# Side-chain choices in a minibinder against a plasmid stabilization protein

A tryptophan in a loop was the most distinctive residue of this site on a plasmid stabilization protein from Streptomycetaceae. Two helices of an 89-residue minibinder gathered around its broad ring. The structures and binding outcomes described here were all computational predictions, not measured in any experiment.

Target sequence: MKFRIEFTEQAGRLRDYLPPDDRRSLLSLVNKIATDPYGPDTHLAYTNDDLTRSSWSDSATVKYIVVPAWNVIYVVEADIYDAARGFNID

Starting binder: SDEEDKALVKSTKYLVKAMKRIIALAAKSGDTDVLKNMRGEFTVYIDELAEEVKTSSGENSKEFKKLKDQAIGLKKLVIKILAELAAAQ

Structure prediction before any mutation:
């Protein structure tokens, strides 16, 4: 167990809009981050920012901010990386 | 202890910085639920910081006072943004 997860409205809308398989992939990544937000598969998302972190899985990416004092992680951005994206998705 | 208070000051500085960022994002997107949650968290946290000001000493107490004042300011900002979002409905 560890951190509570809060989605910003933008990231939450994506989560709620996703088909079941894609949503499952996103939530799997988020759950991993909730237990290990500073693990080896995570990194700072931007060069001049010590707040926003990013992590990836085979099918999803998230940007998040860890607030240890409140035991919460805010997911501020999320995206699904579809296998078909390799040829042209937007 | 003084060492524990120094560490808490550092983590509180990070919290204030993170909350400013999250408030800005929530305001931009009109994220009322996040802002209402933060209003509640700040209410509790301001009381906790007031206790730290009282129970710490020297430079740590001064730092906690500054951080408490910043948290009060952020709570007021959240309240203002929530009122603006409600009026824009």
């Amino acid at each position: 167990m560890k951190f509570r997860i809060e989605f910003t409205e933008q990231a939450g809308r994506l989560r709620d809009y996703l088909p079941p398989d894609d949503r499952r992939s996103l939530l799997s990544l988020v759950n991993k981050i909730a237990t290990d937000p500073y693990g080896p598969d995570t990194h700072l998302a931007y060069t001049n920012d010590d707040l926003t972190r990013s992590s990836w899985s085979d099918s999803a990416t998230v940007k998040y901010i860890v607030v240890p004092a409140w035991n919460v992680i805010y997911v501020v951005e999320a995206d699904i990386y579809d296998a078909a994206r390799g040829f042209n998705i937007d | 202890s003084d060492e524990e208070d120094k560490a808490l000051v550092k983590s509180t500085k990070y919290l204030v910085k993170a909350m400013k960022r999250i408030i800005a994002l929530a305001a931009k997107s009109g994220d009322t639920d996040v802002l209402k949650n933060m209003r509640g968290e700040f209410t509790v946290y301001i009381d906790e910081l007031a206790e730290e000001v009282k129970t710490s000493s020297g430079e740590n107490s001064k730092e906690f006072k500054k951080l408490k004042d910043q948290a009060i300011g952020l709570k007021k900002l959240v309240i203002k943004i929530l009122a603006e979002l409600a009026a824009a409905q």

The tryptophan, target Trp70, met Leu15 and Met19 from the binder's first helix and Glu41, Phe42 and Tyr45 from its second. The first helix also covered hydrophobic residues on the target's strands and formed salt bridges with target Asp49 and Asp50. Each round made one substitution in the template, meaning the best design up to that point.

Round 1. Methionine in place of Arg21, in the binder's first helix, ranked worse than the starting design. The arginine had formed a salt bridge with target Asp49, hydrogen-bonded to Thr52 and rested against Leu51 and Ile65. Methionine offered a long, greasy chain without the charged tip, which may be why the variant could not be placed reliably on the target.

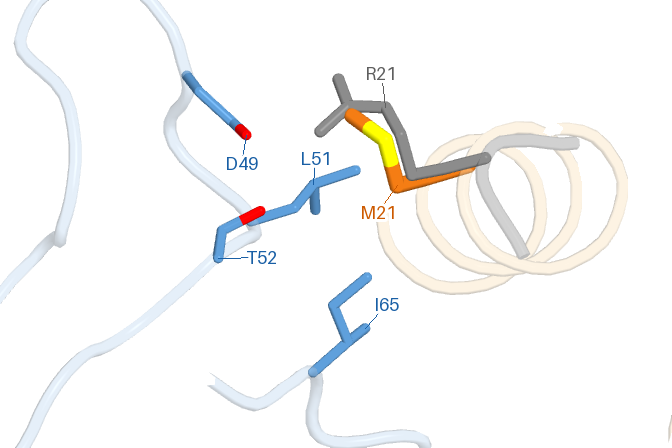
Methionine in place of Arg21 near target Asp49, Leu51, Thr52 and Ile65, with the old side chain gray, the new one orange and target residues blue. Only one of the repeated predictions is pictured each time, with dashes for its possible hydrogen bonds; the text goes by what most predictions agree on, which may be fewer bonds.

Round 2. Tyrosine in place of Asp31, in a binder loop, brought a predicted loss. Although the aspartate sat near the like charge of target Glu9, it also hydrogen-bonded to that residue's backbone. The variant's binding position was uncertain, suggesting that the small side chain and its bond mattered more than relief from repulsion.

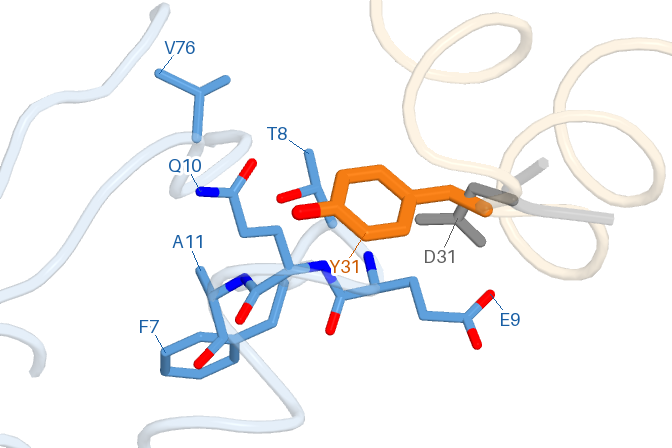
Tyrosine in place of Asp31, laid onto the earlier design's pose, near target Thr8, Glu9 and Gln10.

Round 3. With histidine in place of Leu25, in the first helix, the binder ranked worse. Leucine had made a hydrophobic contact with Val76 on a target strand. A polar ring was probably a poorer partner for valine, though no dependable model of the complex emerged to confirm it.

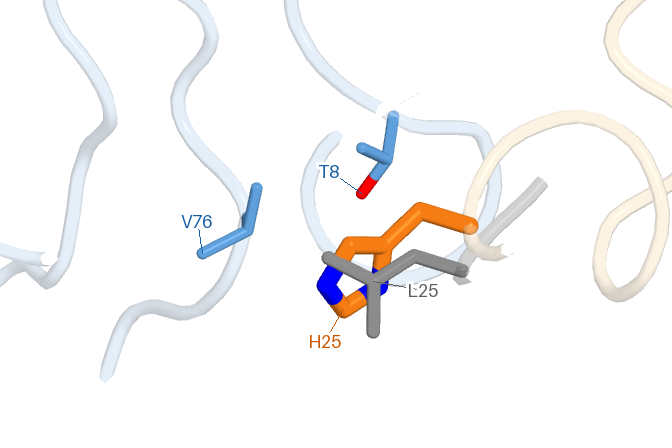
Histidine in place of Leu25, beside target Thr8 and Val76.

Round 4. Glutamate in place of Tyr14, earlier in the same helix, gave a predicted loss. Tyrosine had lain against target Leu51, Val66 and Pro68 and hydrogen-bonded to the Val66 backbone. The variant had no clear docking arrangement, perhaps because a charge suited those nonpolar neighbors poorly.

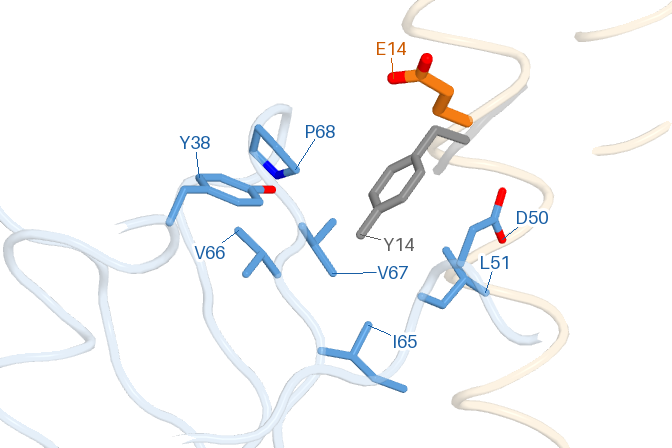
Glutamate in place of Tyr14, near target Asp50, Leu51, Val66 and Pro68.

Round 5. Isoleucine in place of Val34, in the second helix, ranked better and became part of the template. Valine had only grazed target Phe7 and Tyr74, whereas isoleucine settled against Thr8 and Tyr74. One extra carbon apparently let a similar branched side chain close a gap.

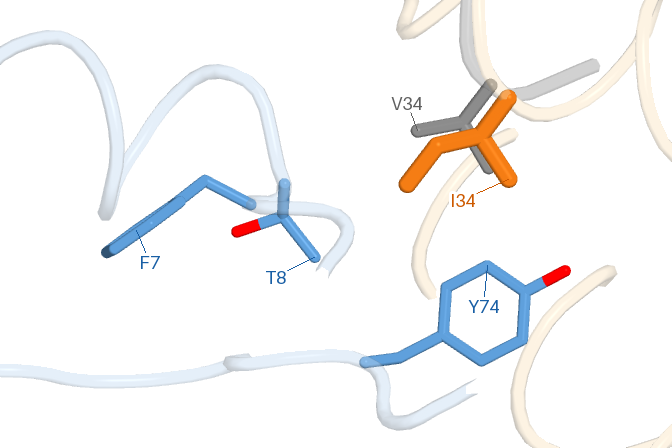
Isoleucine in place of Val34, with target Phe7, Thr8 and Tyr74.

Round 6. Tyrosine in place of Glu41, in the second helix, ranked worse than the new template. Glutamate had formed a salt bridge with target Arg4 while touching Trp70. Tyrosine touched both and hydrogen-bonded to Arg4, but a neutral bond seemed an inadequate replacement for paired charges.

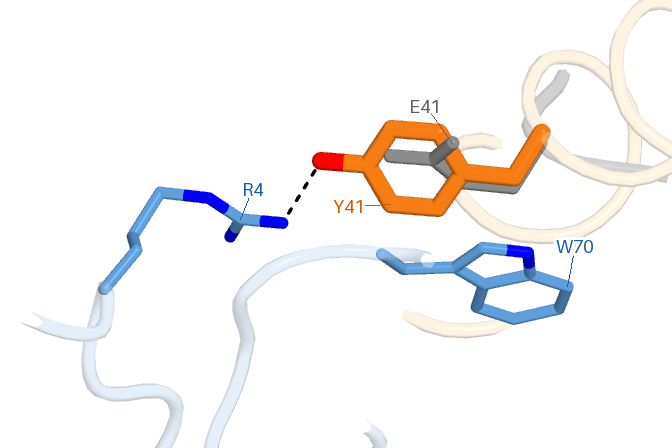
Tyrosine in place of Glu41, beside target Arg4 and Trp70.

Round 7. Alanine in place of Leu25 produced a large predicted loss. Leucine had reached target Val76, a distance that a lone methyl group was unlikely to span. The modeling left the variant's placement in doubt, so that explanation remained an inference.

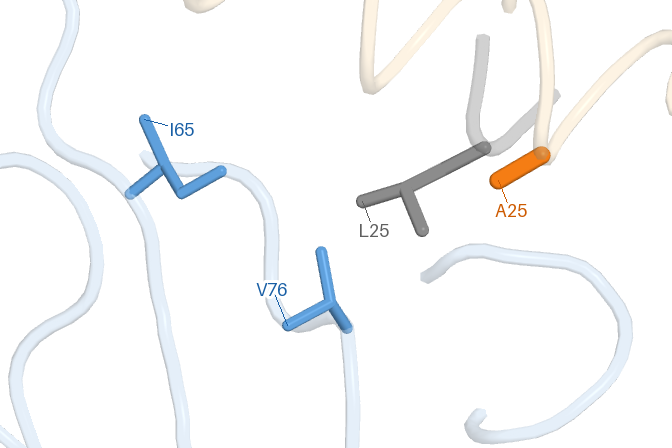
Alanine in place of Leu25, near target Ile65 and Val76.

Round 8. Glutamate in place of Tyr14, now tried with Ile34 present, again ranked worse. In this template, tyrosine touched target Leu51 and bonded to the Val66 backbone, while glutamate held no consistent contact with the target. The nearby negative charge of target Asp50 may have made it less welcome still.

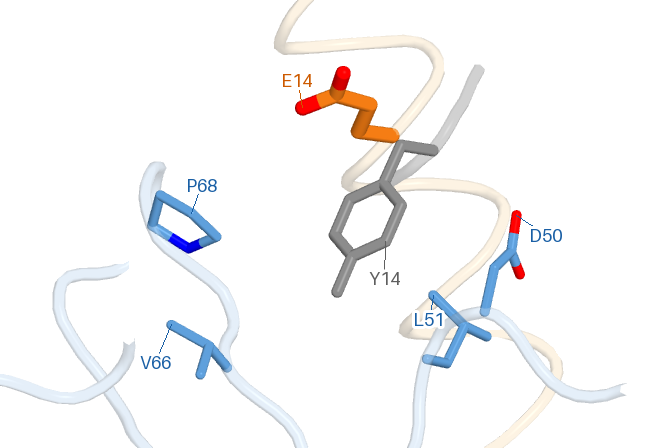
Glutamate in place of Tyr14, with target Asp50, Leu51, Val66 and Pro68.

Round 9. Putting glutamate in place of Leu25 led to a predicted loss. The leucine's contact with target Val76 gave way to an uncertain complex. Together with histidine and alanine, this suggested that the position needed both reach and nonpolar character.

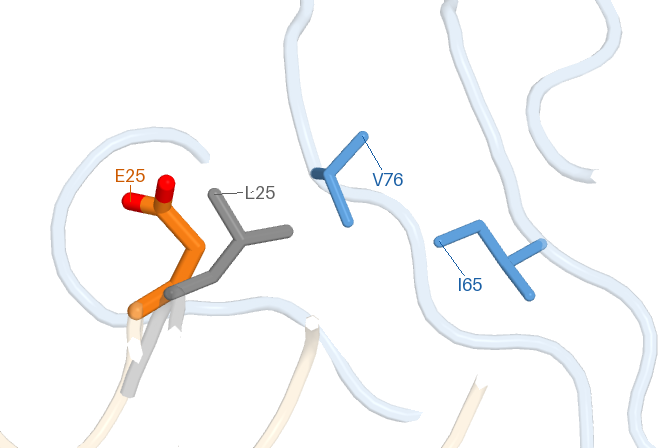
Glutamate in place of Leu25, near target Ile65 and Val76.

Round 10. Leucine in place of Tyr14 yielded a predicted gain and joined Ile34 in the template. The hydrogen bond to the target's Val66 backbone disappeared, and leucine only brushed target Asp50 and Leu51. Meanwhile, binder Ala18, one helical turn away, came into contact with target Leu51. Removing the ring may have let the helix sit closer, since leucine's own contacts did not explain the gain.

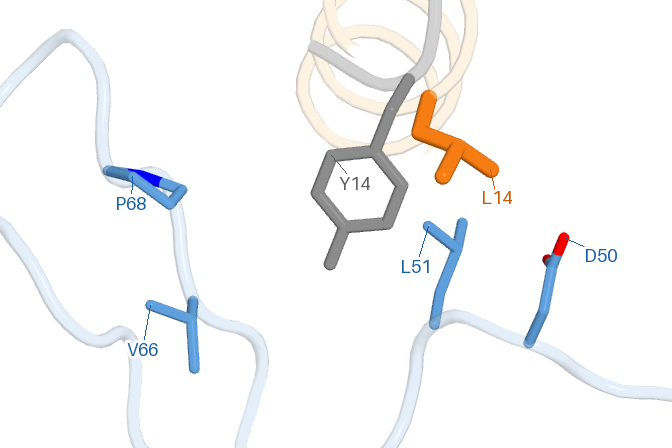
Leucine in place of Tyr14, near target Asp50, Leu51, Val66 and Pro68.

Round 11. Threonine in place of Arg21 ranked far worse. It lacked the charge for arginine's salt bridge with target Asp49, and probably the length to reach Leu51, Thr52 and Ile65. No convincing bound arrangement was found. As with methionine, the missing charge was a plausible cause, and threonine is also a poor helix former.

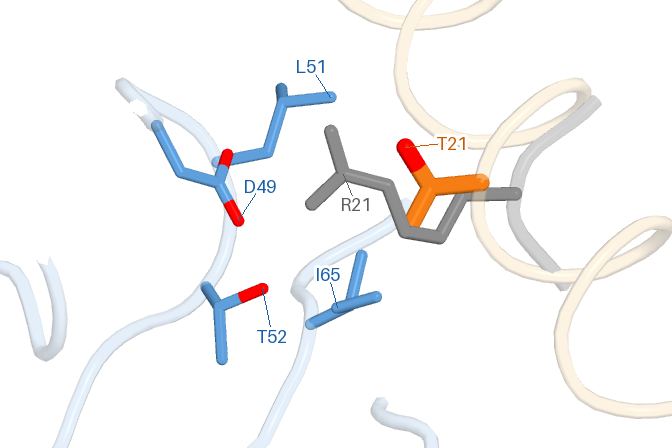
Threonine in place of Arg21, with target Asp49, Leu51, Thr52 and Ile65.

Round 12. Leucine in place of Glu41 caused a large predicted loss. It preserved contact with target Trp70, and binder Tyr45 regained a contact with that ring which the template lacked, but the salt bridge to target Arg4 was gone. Both substitutions here thus pointed to the value of the negative charge.

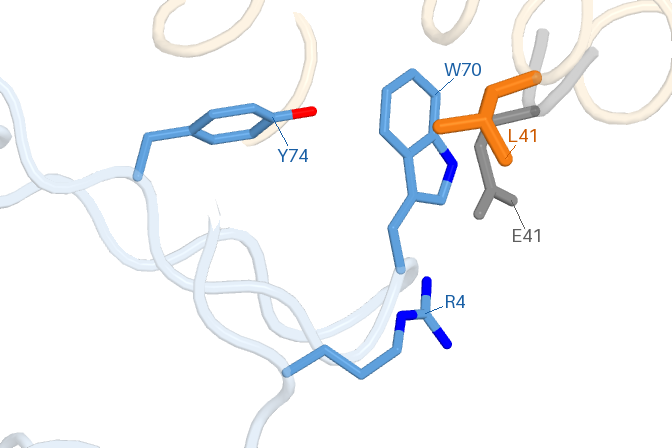
Leucine in place of Glu41, near target Arg4, Trp70 and Tyr74.

Round 13. With asparagine in place of Ile34, the design ranked far worse. Isoleucine had fitted against target Thr8 and Tyr74, while the variant could not be positioned with any certainty. Asparagine is similar in size but costly to bury without hydrogen-bond partners, so polarity was the likely problem.

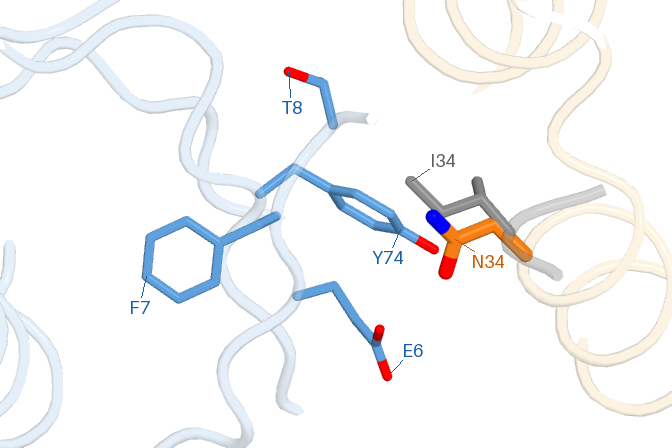
Asparagine in place of Ile34, beside target Glu6, Phe7, Thr8 and Tyr74.

Round 14. Methionine in place of Ala18, in the first helix, meant a large predicted loss. Even the tiny alanine had been touching target Leu51, so a long side chain may have had nowhere to go. The modeled complex was too doubtful to establish a clash.

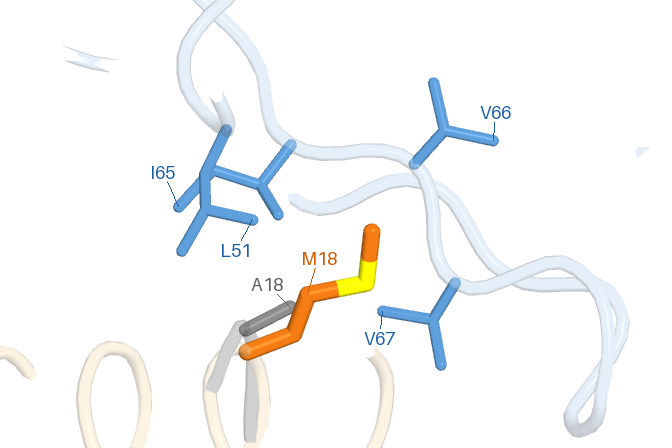
Methionine in place of Ala18, near target Leu51, Ile65, Val66 and Val67.

Round 15. Tyrosine in place of Met19, the next residue along, ranked far worse. Methionine had nestled against target Trp70, and the variant had no well-defined way of binding. A rigid ring presumably could not adapt to the space as the flexible chain had.

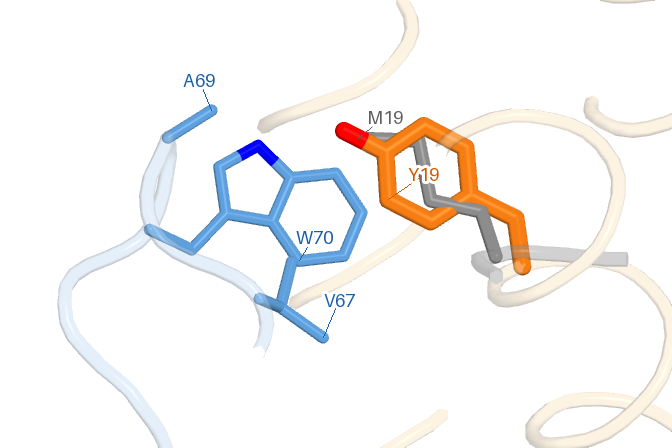
Tyrosine in place of Met19, with target Val67, Ala69 and Trp70.

Round 16. Aspartate in place of Leu15, in the first helix, delivered a large predicted gain and was carried forward. In the template, leucine had leaned on target Val67 and Pro68, whereas aspartate touched Ala69. Binder Tyr45 picked up contact with target Trp70, while binder Ala18 lost its contact with target Leu51 and binder Arg21 its hydrogen bond to target Thr52. The binder may have shifted against the tryptophan's loop, but the contacts did not account for so large a gain.

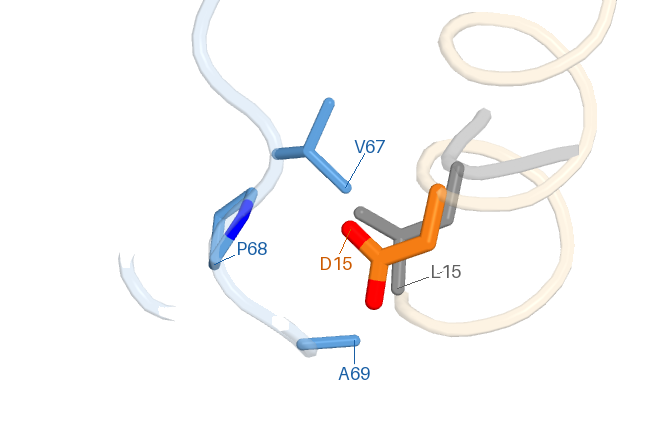
Aspartate in place of Leu15, beside target Val67, Pro68 and Ala69.

Round 17. Phenylalanine in place of Asp15 ranked far worse, so aspartate stayed. The ring kept the contact with target Ala69 and added Val67 and Trp70, and binder Arg21 recovered its hydrogen bond to target Thr52. Those additions did not explain the loss. Since leucine had also ranked below aspartate, the position seemed to prefer a short polar or acidic side chain to hydrophobic bulk.

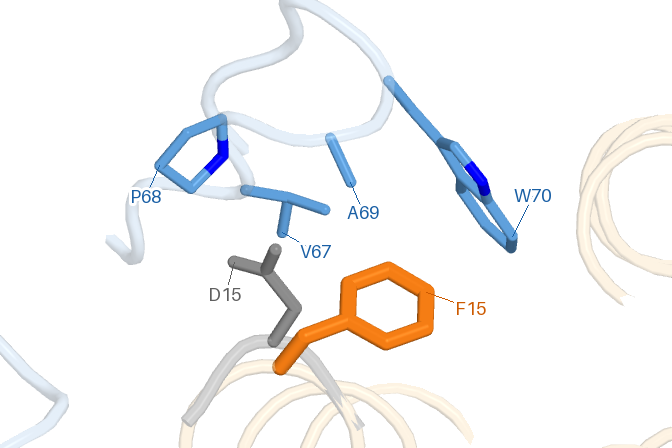
Phenylalanine in place of Asp15, near target Val67, Pro68, Ala69 and Trp70.

The best design overall came from round 16, with leucine in place of Tyr14, aspartate in place of Leu15 and isoleucine in place of Val34. It ranked far better than the start, and its interface was predicted with confidence.

Final binder: SDEEDKALVKSTKLDVKAMKRIIALAAKSGDTDILKNMRGEFTVYIDELAEEVKTSSGENSKEFKKLKDQAIGLKKLVIKILAELAAAQ

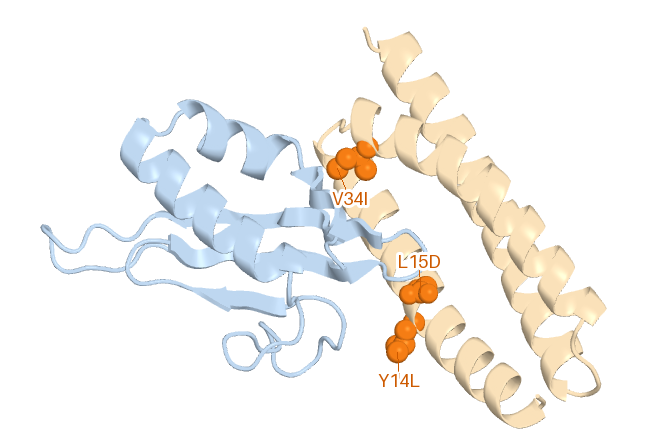
The whole final complex, with the target pale blue, the binder pale orange and the side chains that differ from the start as orange spheres.

Against this target, the predictions favored a hydrophobic face supported by charge pairs. Binder Met19, Met38, Phe42 and Tyr45 surrounded target Trp70, while binder Ile22, Leu25 and Ile34 covered target Ile65, Tyr74 and Val76. Arginine at 21 paired with target Asp49, and glutamate at 41 with target Arg4, and both outranked every neutral replacement tried. Binder Lys17 paired with target Asp50, though it was never varied, nor were positions 22, 38, 42 and 45.

The predictions also preferred leucine at binder positions 14 and 25, isoleucine at 34, aspartate at 15 and 31, a small alanine at 18 and flexible methionine at 19. They argued against glutamate at 14, polar side chains at 25 or 34, shortening either of those two, and added bulk at 15, 18, 19 or 31.